A minibinder for a YabP/YqfC family sporulation protein

The target was a YabP/YqfC family sporulation protein from uncultured Acetatifactor sp.

Target sequence: MKRNNDRMQRNETRKESLIDSLRLPKDICMGAMKITLTGNREAWIENYRGLLEYTECQILLQGKTCQVCFEGARLSIDYYTNEDMKISGCISCVRYL

Starting binder: SLEEMLMRYVIKGEGSLEEMREVLQQLEEELEEMERRGADEDDIRFTRGMILIARVFIKQAAQ

This is the structural model for those sequences.
């Protein structure tokens, strides 16, 4: 009847030598907003700092270094957590401000 | 949690307009307390975002 916790052991929080071997991704994009689009109908966003505006035509997000505005029609937020969010609707423009 | 209650209404459409208004009121009270005690800026921004989402939901449901 065991908990299967050995996967957590692999994910080493570890020592500096292990951090050196994993150097690349975090240094390039630390804190940058990640946006994944499925066509023009869905967007998945991570690493935002806040939601600033929300209407059917415009959703404005605060990021670390810039703001990002989703423009379109029938825009809605399907969920919003402290880790990620999903936008649905007709996205016509994604602008960096 | 208030976040979980809000997302249940938004995702599933469950609950009443009056329940969502109560969630909004509780979120607004929580924001005031967070600002008074000097909570982390990221937490304050997240709470403001939840308030925006609740207001949109209530506006759309009242139409």
């Amino acid at each position: 009847m065991k908990r299967n916790n050995d996967r957590m052991q692999r994910n080493e929080t570890r020592k500096e030598s292990l951090i050196d071997s994993l150097r690349l991704p975090k240094d390039i994009c630390m804190g940058a907003m990640k946006i994944t689009l499925t066509g023009n109908r869905e967007a998945w966003i991570e690493n935002y700092r806040g939601l600033l505006e929300y209407t059917e035509c415009q959703i404005l997000l605060q990021g670390k270094t810039c703001q990002v505005c989703f423009e379109g029609a029938r825009l809605s937020i399907d969920y919003y957590t402290n880790e990620d969010m999903k936008i649905s609707g007709c996205i016509s423009c994604v602008r960096y401000l | 949690s208030l976040e979980e209650m809000l997302m249940r209404y938004v995702i599933k459409g469950e609950g009443s307009l009056e329940e969502m208004r109560e969630v909004l009121q509780q979120l607004e009270e929580e924001l005031e307390e967070m600002e008074r005690r000097g909570a982390d800026e990221d937490d304050i921004r997240f709470t403001r975002g939840m308030i925006l989402i609740a207001r949109v939901f209530i506006k759309q449901a009242a139409q």

All structures and binding effects described here were predicted by computation, and none was measured.

The first step changed the binder's phenylalanine 46 to serine, removing a helix 3 ring that lay against the target's Tyr80, Thr81 and Asn82. The predicted consequence for binding was a loss, so the starting design remained the baseline. The variant could not be placed reliably, probably because a small, polar serine cannot cover that surface.

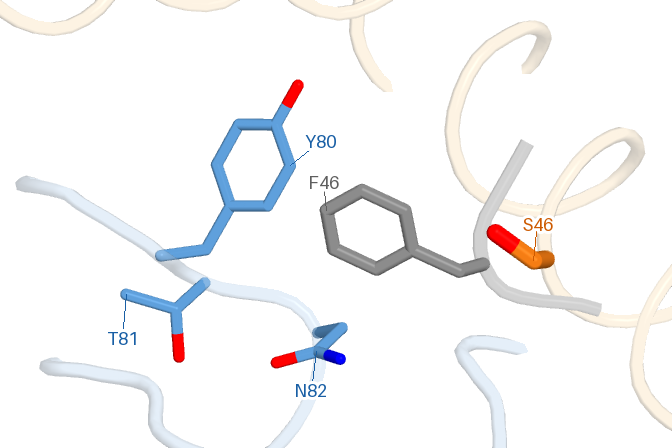
Phenylalanine 46 (gray) to serine (orange), with target Tyr80, Thr81 and Asn82 in blue. Each close-up shows one of several predicted models, with close polar atoms joined by dashes; a bond that most other predictions lack is treated as absent in the text.

The second step combined isoleucine 11 to phenylalanine in helix 1 with leucine 52 to tyrosine in helix 3. Ile11 had touched target Tyr79, and the binder's Leu52 had met target Leu51 and Leu52. Owing to these mutations, the modelled complex weakened greatly. No dependable pose emerged, and either ring may have been too bulky.

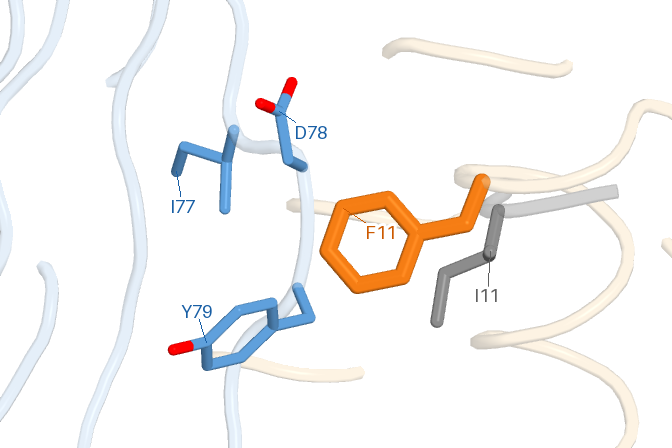
Isoleucine 11 to phenylalanine, overlaid on the baseline pose beside target Ile77, Asp78 and Tyr79.

Next came methionine 20 to leucine, at a helix 2 position without steady target contact, and phenylalanine 46 to threonine, beside target Tyr80. What this variant did to predicted binding was reduce it sharply. Its placement was uncertain, and given the serine result I suspect the missing ring.

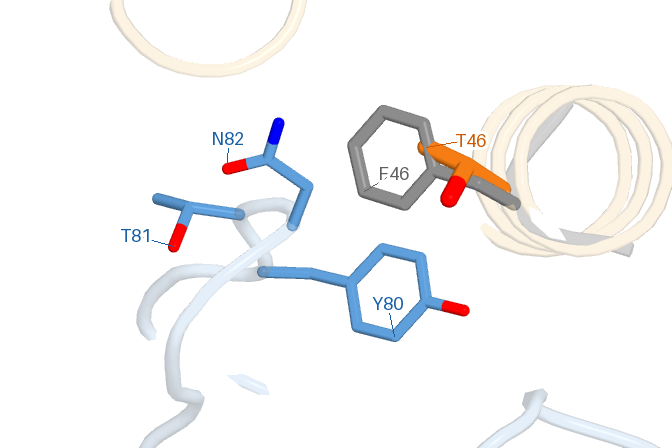
Phenylalanine 46 to threonine, overlaid on the baseline pose beside target Tyr80, Thr81 and Asn82.

Phenylalanine 46 to tyrosine and leucine 52 to methionine then altered the side chains facing target Tyr80 and Leu51, respectively. The computed consequence was a large loss, with no convincing pose. Both mutations look conservative, but burying a hydroxyl or ordering a flexible methionine could be costly.

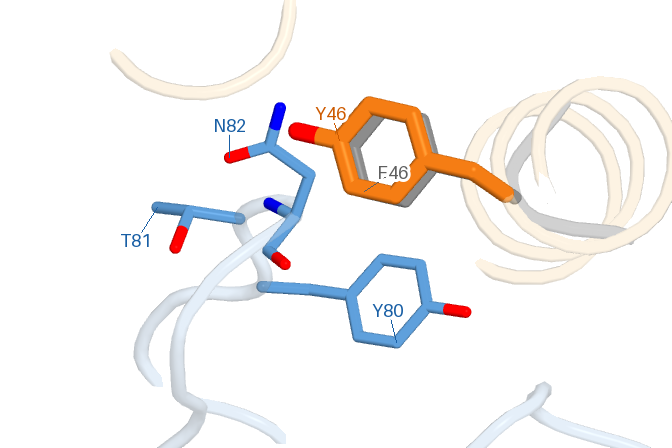
Phenylalanine 46 to tyrosine, superimposed on the baseline pose near target Tyr80, Thr81 and Asn82.

The fifth step paired phenylalanine 46 to glutamine, again beside target Tyr80, with glycine 49 to leucine, where helix 3 grazed target Leu51 and Tyr80. With both mutations, the predicted complex became much weaker. Its geometry was unresolved, but besides the loss of the ring, a side chain at 49 may have held the helix off the target.

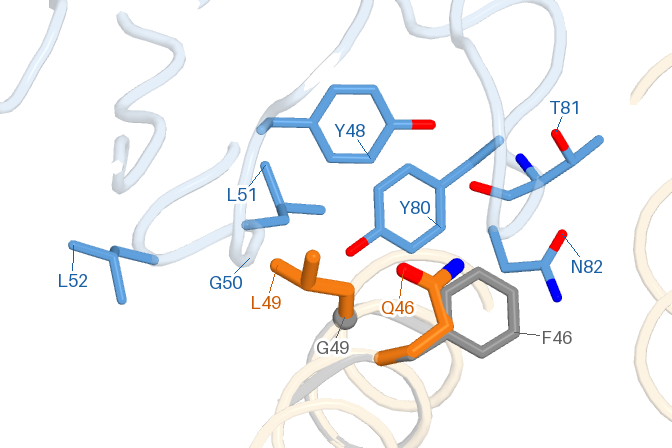
Glycine 49 to leucine and phenylalanine 46 to glutamine, overlaid on the baseline pose near target Leu51, Tyr80 and Asn82.

Isoleucine 11 to valine and phenylalanine 46 to histidine followed, at positions touching target Tyr79 and the stretch from Tyr80 to Asn82. Their effect was to reduce predicted binding. Val11 still met Tyr79, but His46 only brushed Asn82. The binder's Met50 left Tyr80, while its Leu6 and Val10 picked it up. The more polar histidine ring seemed a poor substitute.

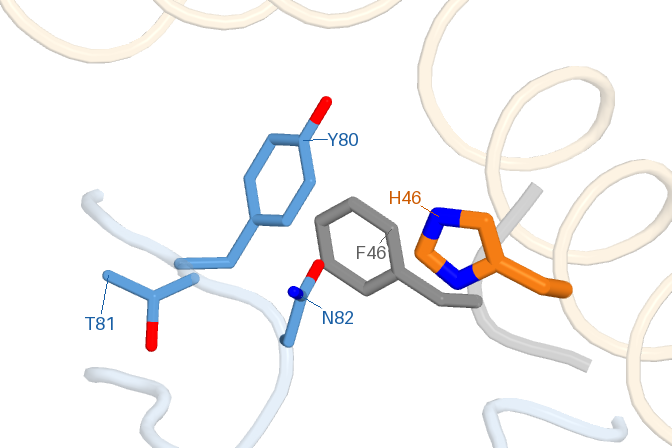
Phenylalanine 46 to histidine, with target Tyr80, Thr81 and Asn82.

The seventh step made leucine 52 to phenylalanine, beside target Leu51 and Leu52, and isoleucine 53 to threonine. Ile53 had nestled among target Leu51, Tyr54, Ile77 and Tyr80. The predicted result was a large loss of binding. No trustworthy pose remained, and a hydroxyl in that hydrophobic cluster is a plausible cause, though the added ring may share the blame.

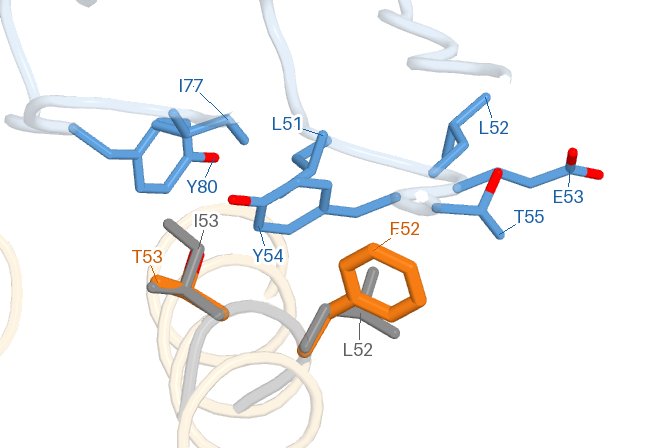
Isoleucine 53 to threonine and leucine 52 to phenylalanine, overlaid on the baseline pose near target Leu51, Tyr54, Ile77 and Tyr80.

Glycine 49 to phenylalanine and leucine 52 to isoleucine changed two binder positions bordering target Leu51. Owing to the pair, the modelled complex weakened severely. The binder found no clear seat, again suggesting little room at 49, although isoleucine's branching could also have mattered.

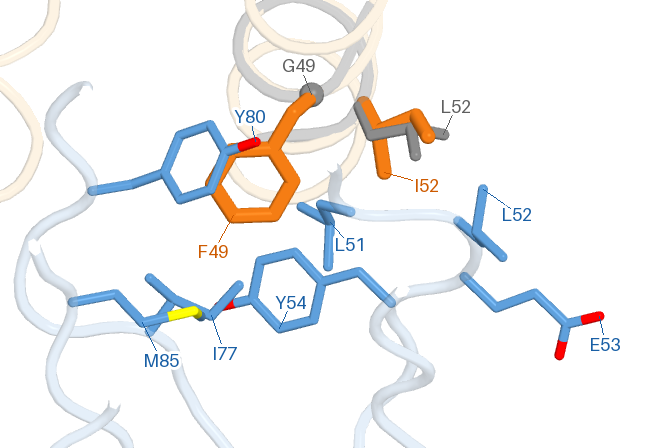
Leucine 52 to isoleucine and glycine 49 to phenylalanine, overlaid on the baseline pose near target Leu51, Leu52, Tyr54 and Tyr80.

The ninth step, still on the starting design, introduced leucine 6 to phenylalanine in helix 1 and arginine 45 to glutamine in helix 3. Leu6 had made no steady contact, while Arg45 lay against target Arg49 and Gly50. What this variant did to predicted binding was improve it greatly, and it became the baseline. Phe6 reached target Tyr80, which the binder's Met7 gave up, and Gln45 touched the target only lightly. The binder's Leu52 and Phe57 both gained contact with target Tyr54. Aromatic packing and relief of repulsion between the arginines could each have helped.

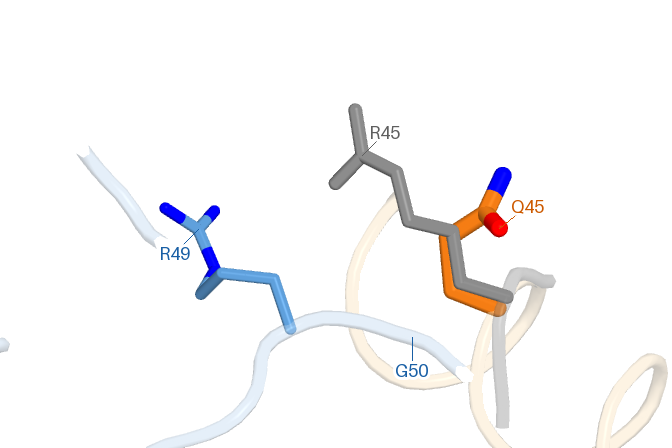
Arginine 45 to glutamine, with target Arg49 and Gly50.

Methionine 7 to glutamine and aspartate 42 to serine came next. Met7 in helix 1 now rested on target Tyr79, and Asp42 in helix 3 formed a salt bridge with target Arg49. The predicted consequence was a gain, and both mutations were carried forward. Gln7 hydrogen bonded to the backbone of target Tyr80, while Ser42 had no lasting contact. The new bond may have outweighed the salt bridge, but the mutations were not tested separately.

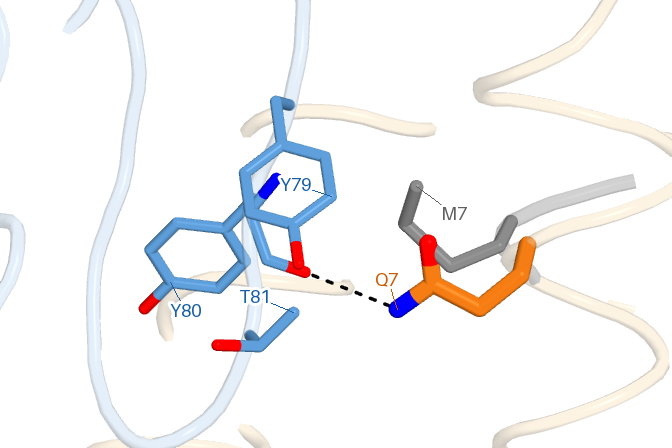
Methionine 7 to glutamine, with target Tyr79, Tyr80 and Thr81.

The eleventh step changed only phenylalanine 57 to lysine, replacing a helix 3 ring that leaned on target Tyr54. Owing to this mutation, the modelled complex strengthened, and Lys57 joined the baseline. It hydrogen bonded to target Ser76 and the backbone of Ile77. A long side chain ending in an amine apparently suited this strand's polar groups better than a ring did.

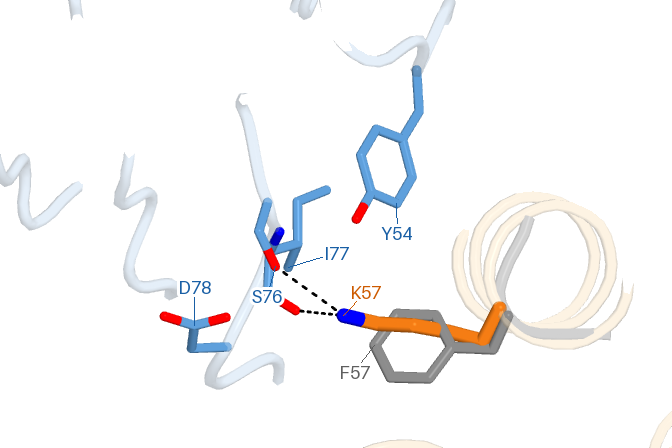
Phenylalanine 57 to lysine, with target Tyr54, Ser76, Ile77 and Asp78.

Isoleucine 11 to arginine was then paired with glycine 49 to isoleucine. Ile11 had skimmed target Ile77 through Tyr80, and Gly49 lay close to target Leu51 and Tyr80. The effect was to put predicted binding far below the baseline. There was no reliable pose, as with each earlier replacement of Gly49, which points to crowding without clearing the arginine.

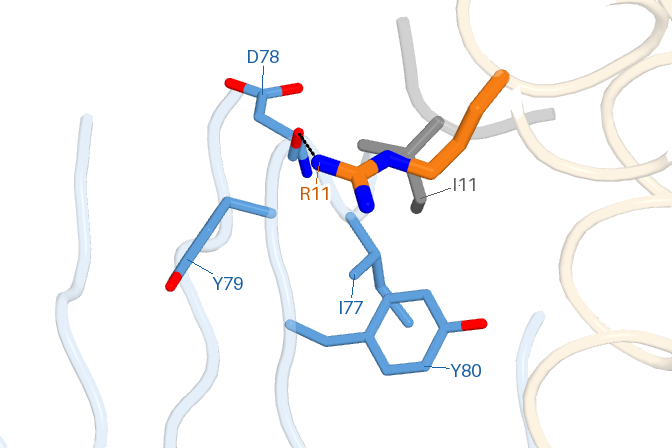
Isoleucine 11 to arginine, with target Ile77, Asp78, Tyr79 and Tyr80.

The thirteenth step made methionine 50 to phenylalanine and leucine 52 to arginine in helix 3. Met50 had touched target Tyr80, and the leucine had covered target Leu51, Glu53 and Tyr54. The computed consequence for binding was a loss. Both positions kept those partners, and Arg52 added a hydrogen bond to the backbone of target Leu52. However, the binder's Phe6 and Phe46 both came off Tyr80, perhaps displaced by the new ring.

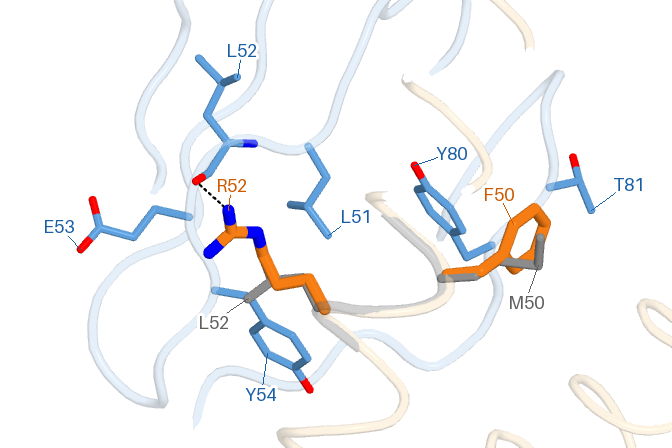
Leucine 52 to arginine and methionine 50 to phenylalanine, with target Leu51 through Tyr54, Tyr80 and Thr81.

Phenylalanine 6 to isoleucine, made alone, replaced the helix 1 ring lying on target Tyr80. With this mutation, the predicted complex weakened. Ile6 made no steady contact, suggesting that position 6 needed the reach or flat face of a ring as well as hydrophobicity.

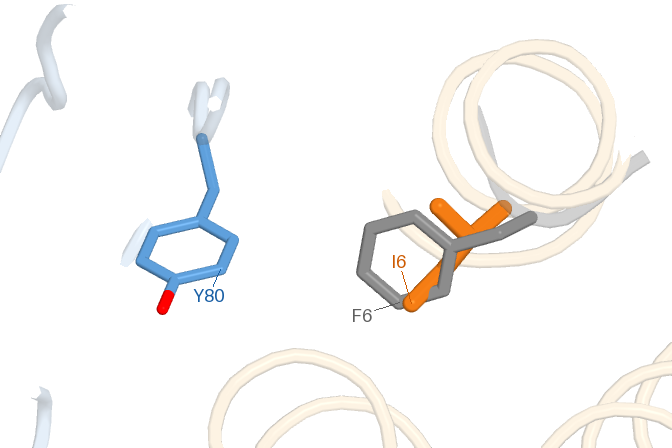
Phenylalanine 6 to isoleucine, with target Tyr80.

Glutamine 45 to isoleucine then accompanied leucine 52 to phenylalanine. Gln45 had brushed target Arg49, Gly50 and Tyr80, while the leucine lay across target Leu51, Glu53 and Tyr54. What the variant did to predicted binding was reduce it greatly. Ile45 kept the same light contacts and Phe52 even added target Leu52, so the contacts did not explain the loss.

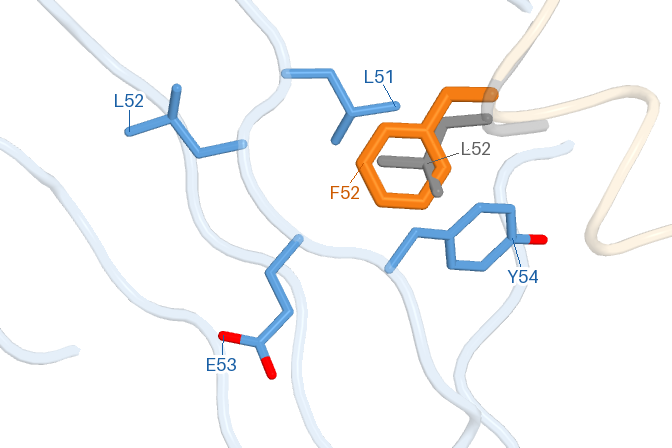
Leucine 52 to phenylalanine, with target Leu51, Leu52, Glu53 and Tyr54.

The sixteenth step combined phenylalanine 6 to methionine with isoleucine 53 to alanine. Both old residues had touched target Tyr80, and Ile53 also met target Leu51, Tyr54 and Ile77. The predicted consequence was a large loss. Met6 had no steady partner, and Ala53 fell short of Leu51 and Ile77, probably leaving that cluster underfilled.

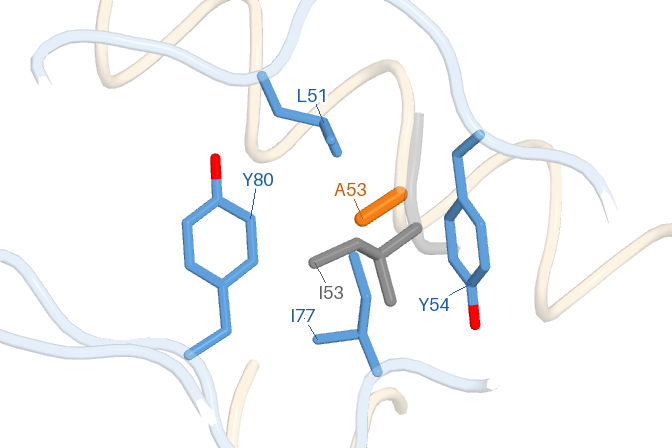
Isoleucine 53 to alanine, with target Leu51, Tyr54, Ile77 and Tyr80.

The best-ranked design was therefore the one from the eleventh step, carrying Phe6, Gln7, Ser42, Gln45 and Lys57. It was predicted to bind far better than the start, with a confidently modelled interface.

Final binder: SLEEMFQRYVIKGEGSLEEMREVLQQLEEELEEMERRGADESDIQFTRGMILIARVKIKQAAQ

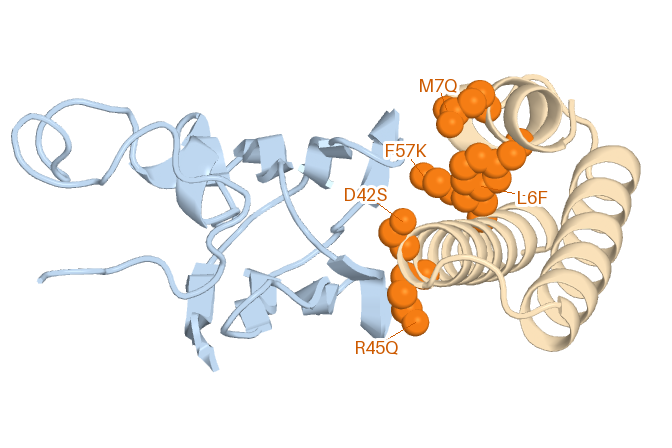
The final complex, with the target pale blue, the binder pale orange and side chains that differ from the start as orange spheres.

Overall, the predictions favored hydrophobic packing around the target's Tyr80 and Tyr54, supported by hydrogen bonds. On the binder, that meant phenylalanines at 6 and 46 and methionine at 50 against Tyr80, isoleucine at 53 between the tyrosines, and leucine at 52 and valine at 56 against Tyr54. Glutamine at 7 and lysine at 57 supplied bonds to the target backbone. Single mutations supported Phe6, Phe46 and Lys57, whereas Val56 was never varied and the other preferences rest on paired changes. With that caution, the predictions argued against replacing Phe6, Phe46 or the binder's Leu52, putting bulk at Gly49 or a ring at 50, or making position 53 small or polar.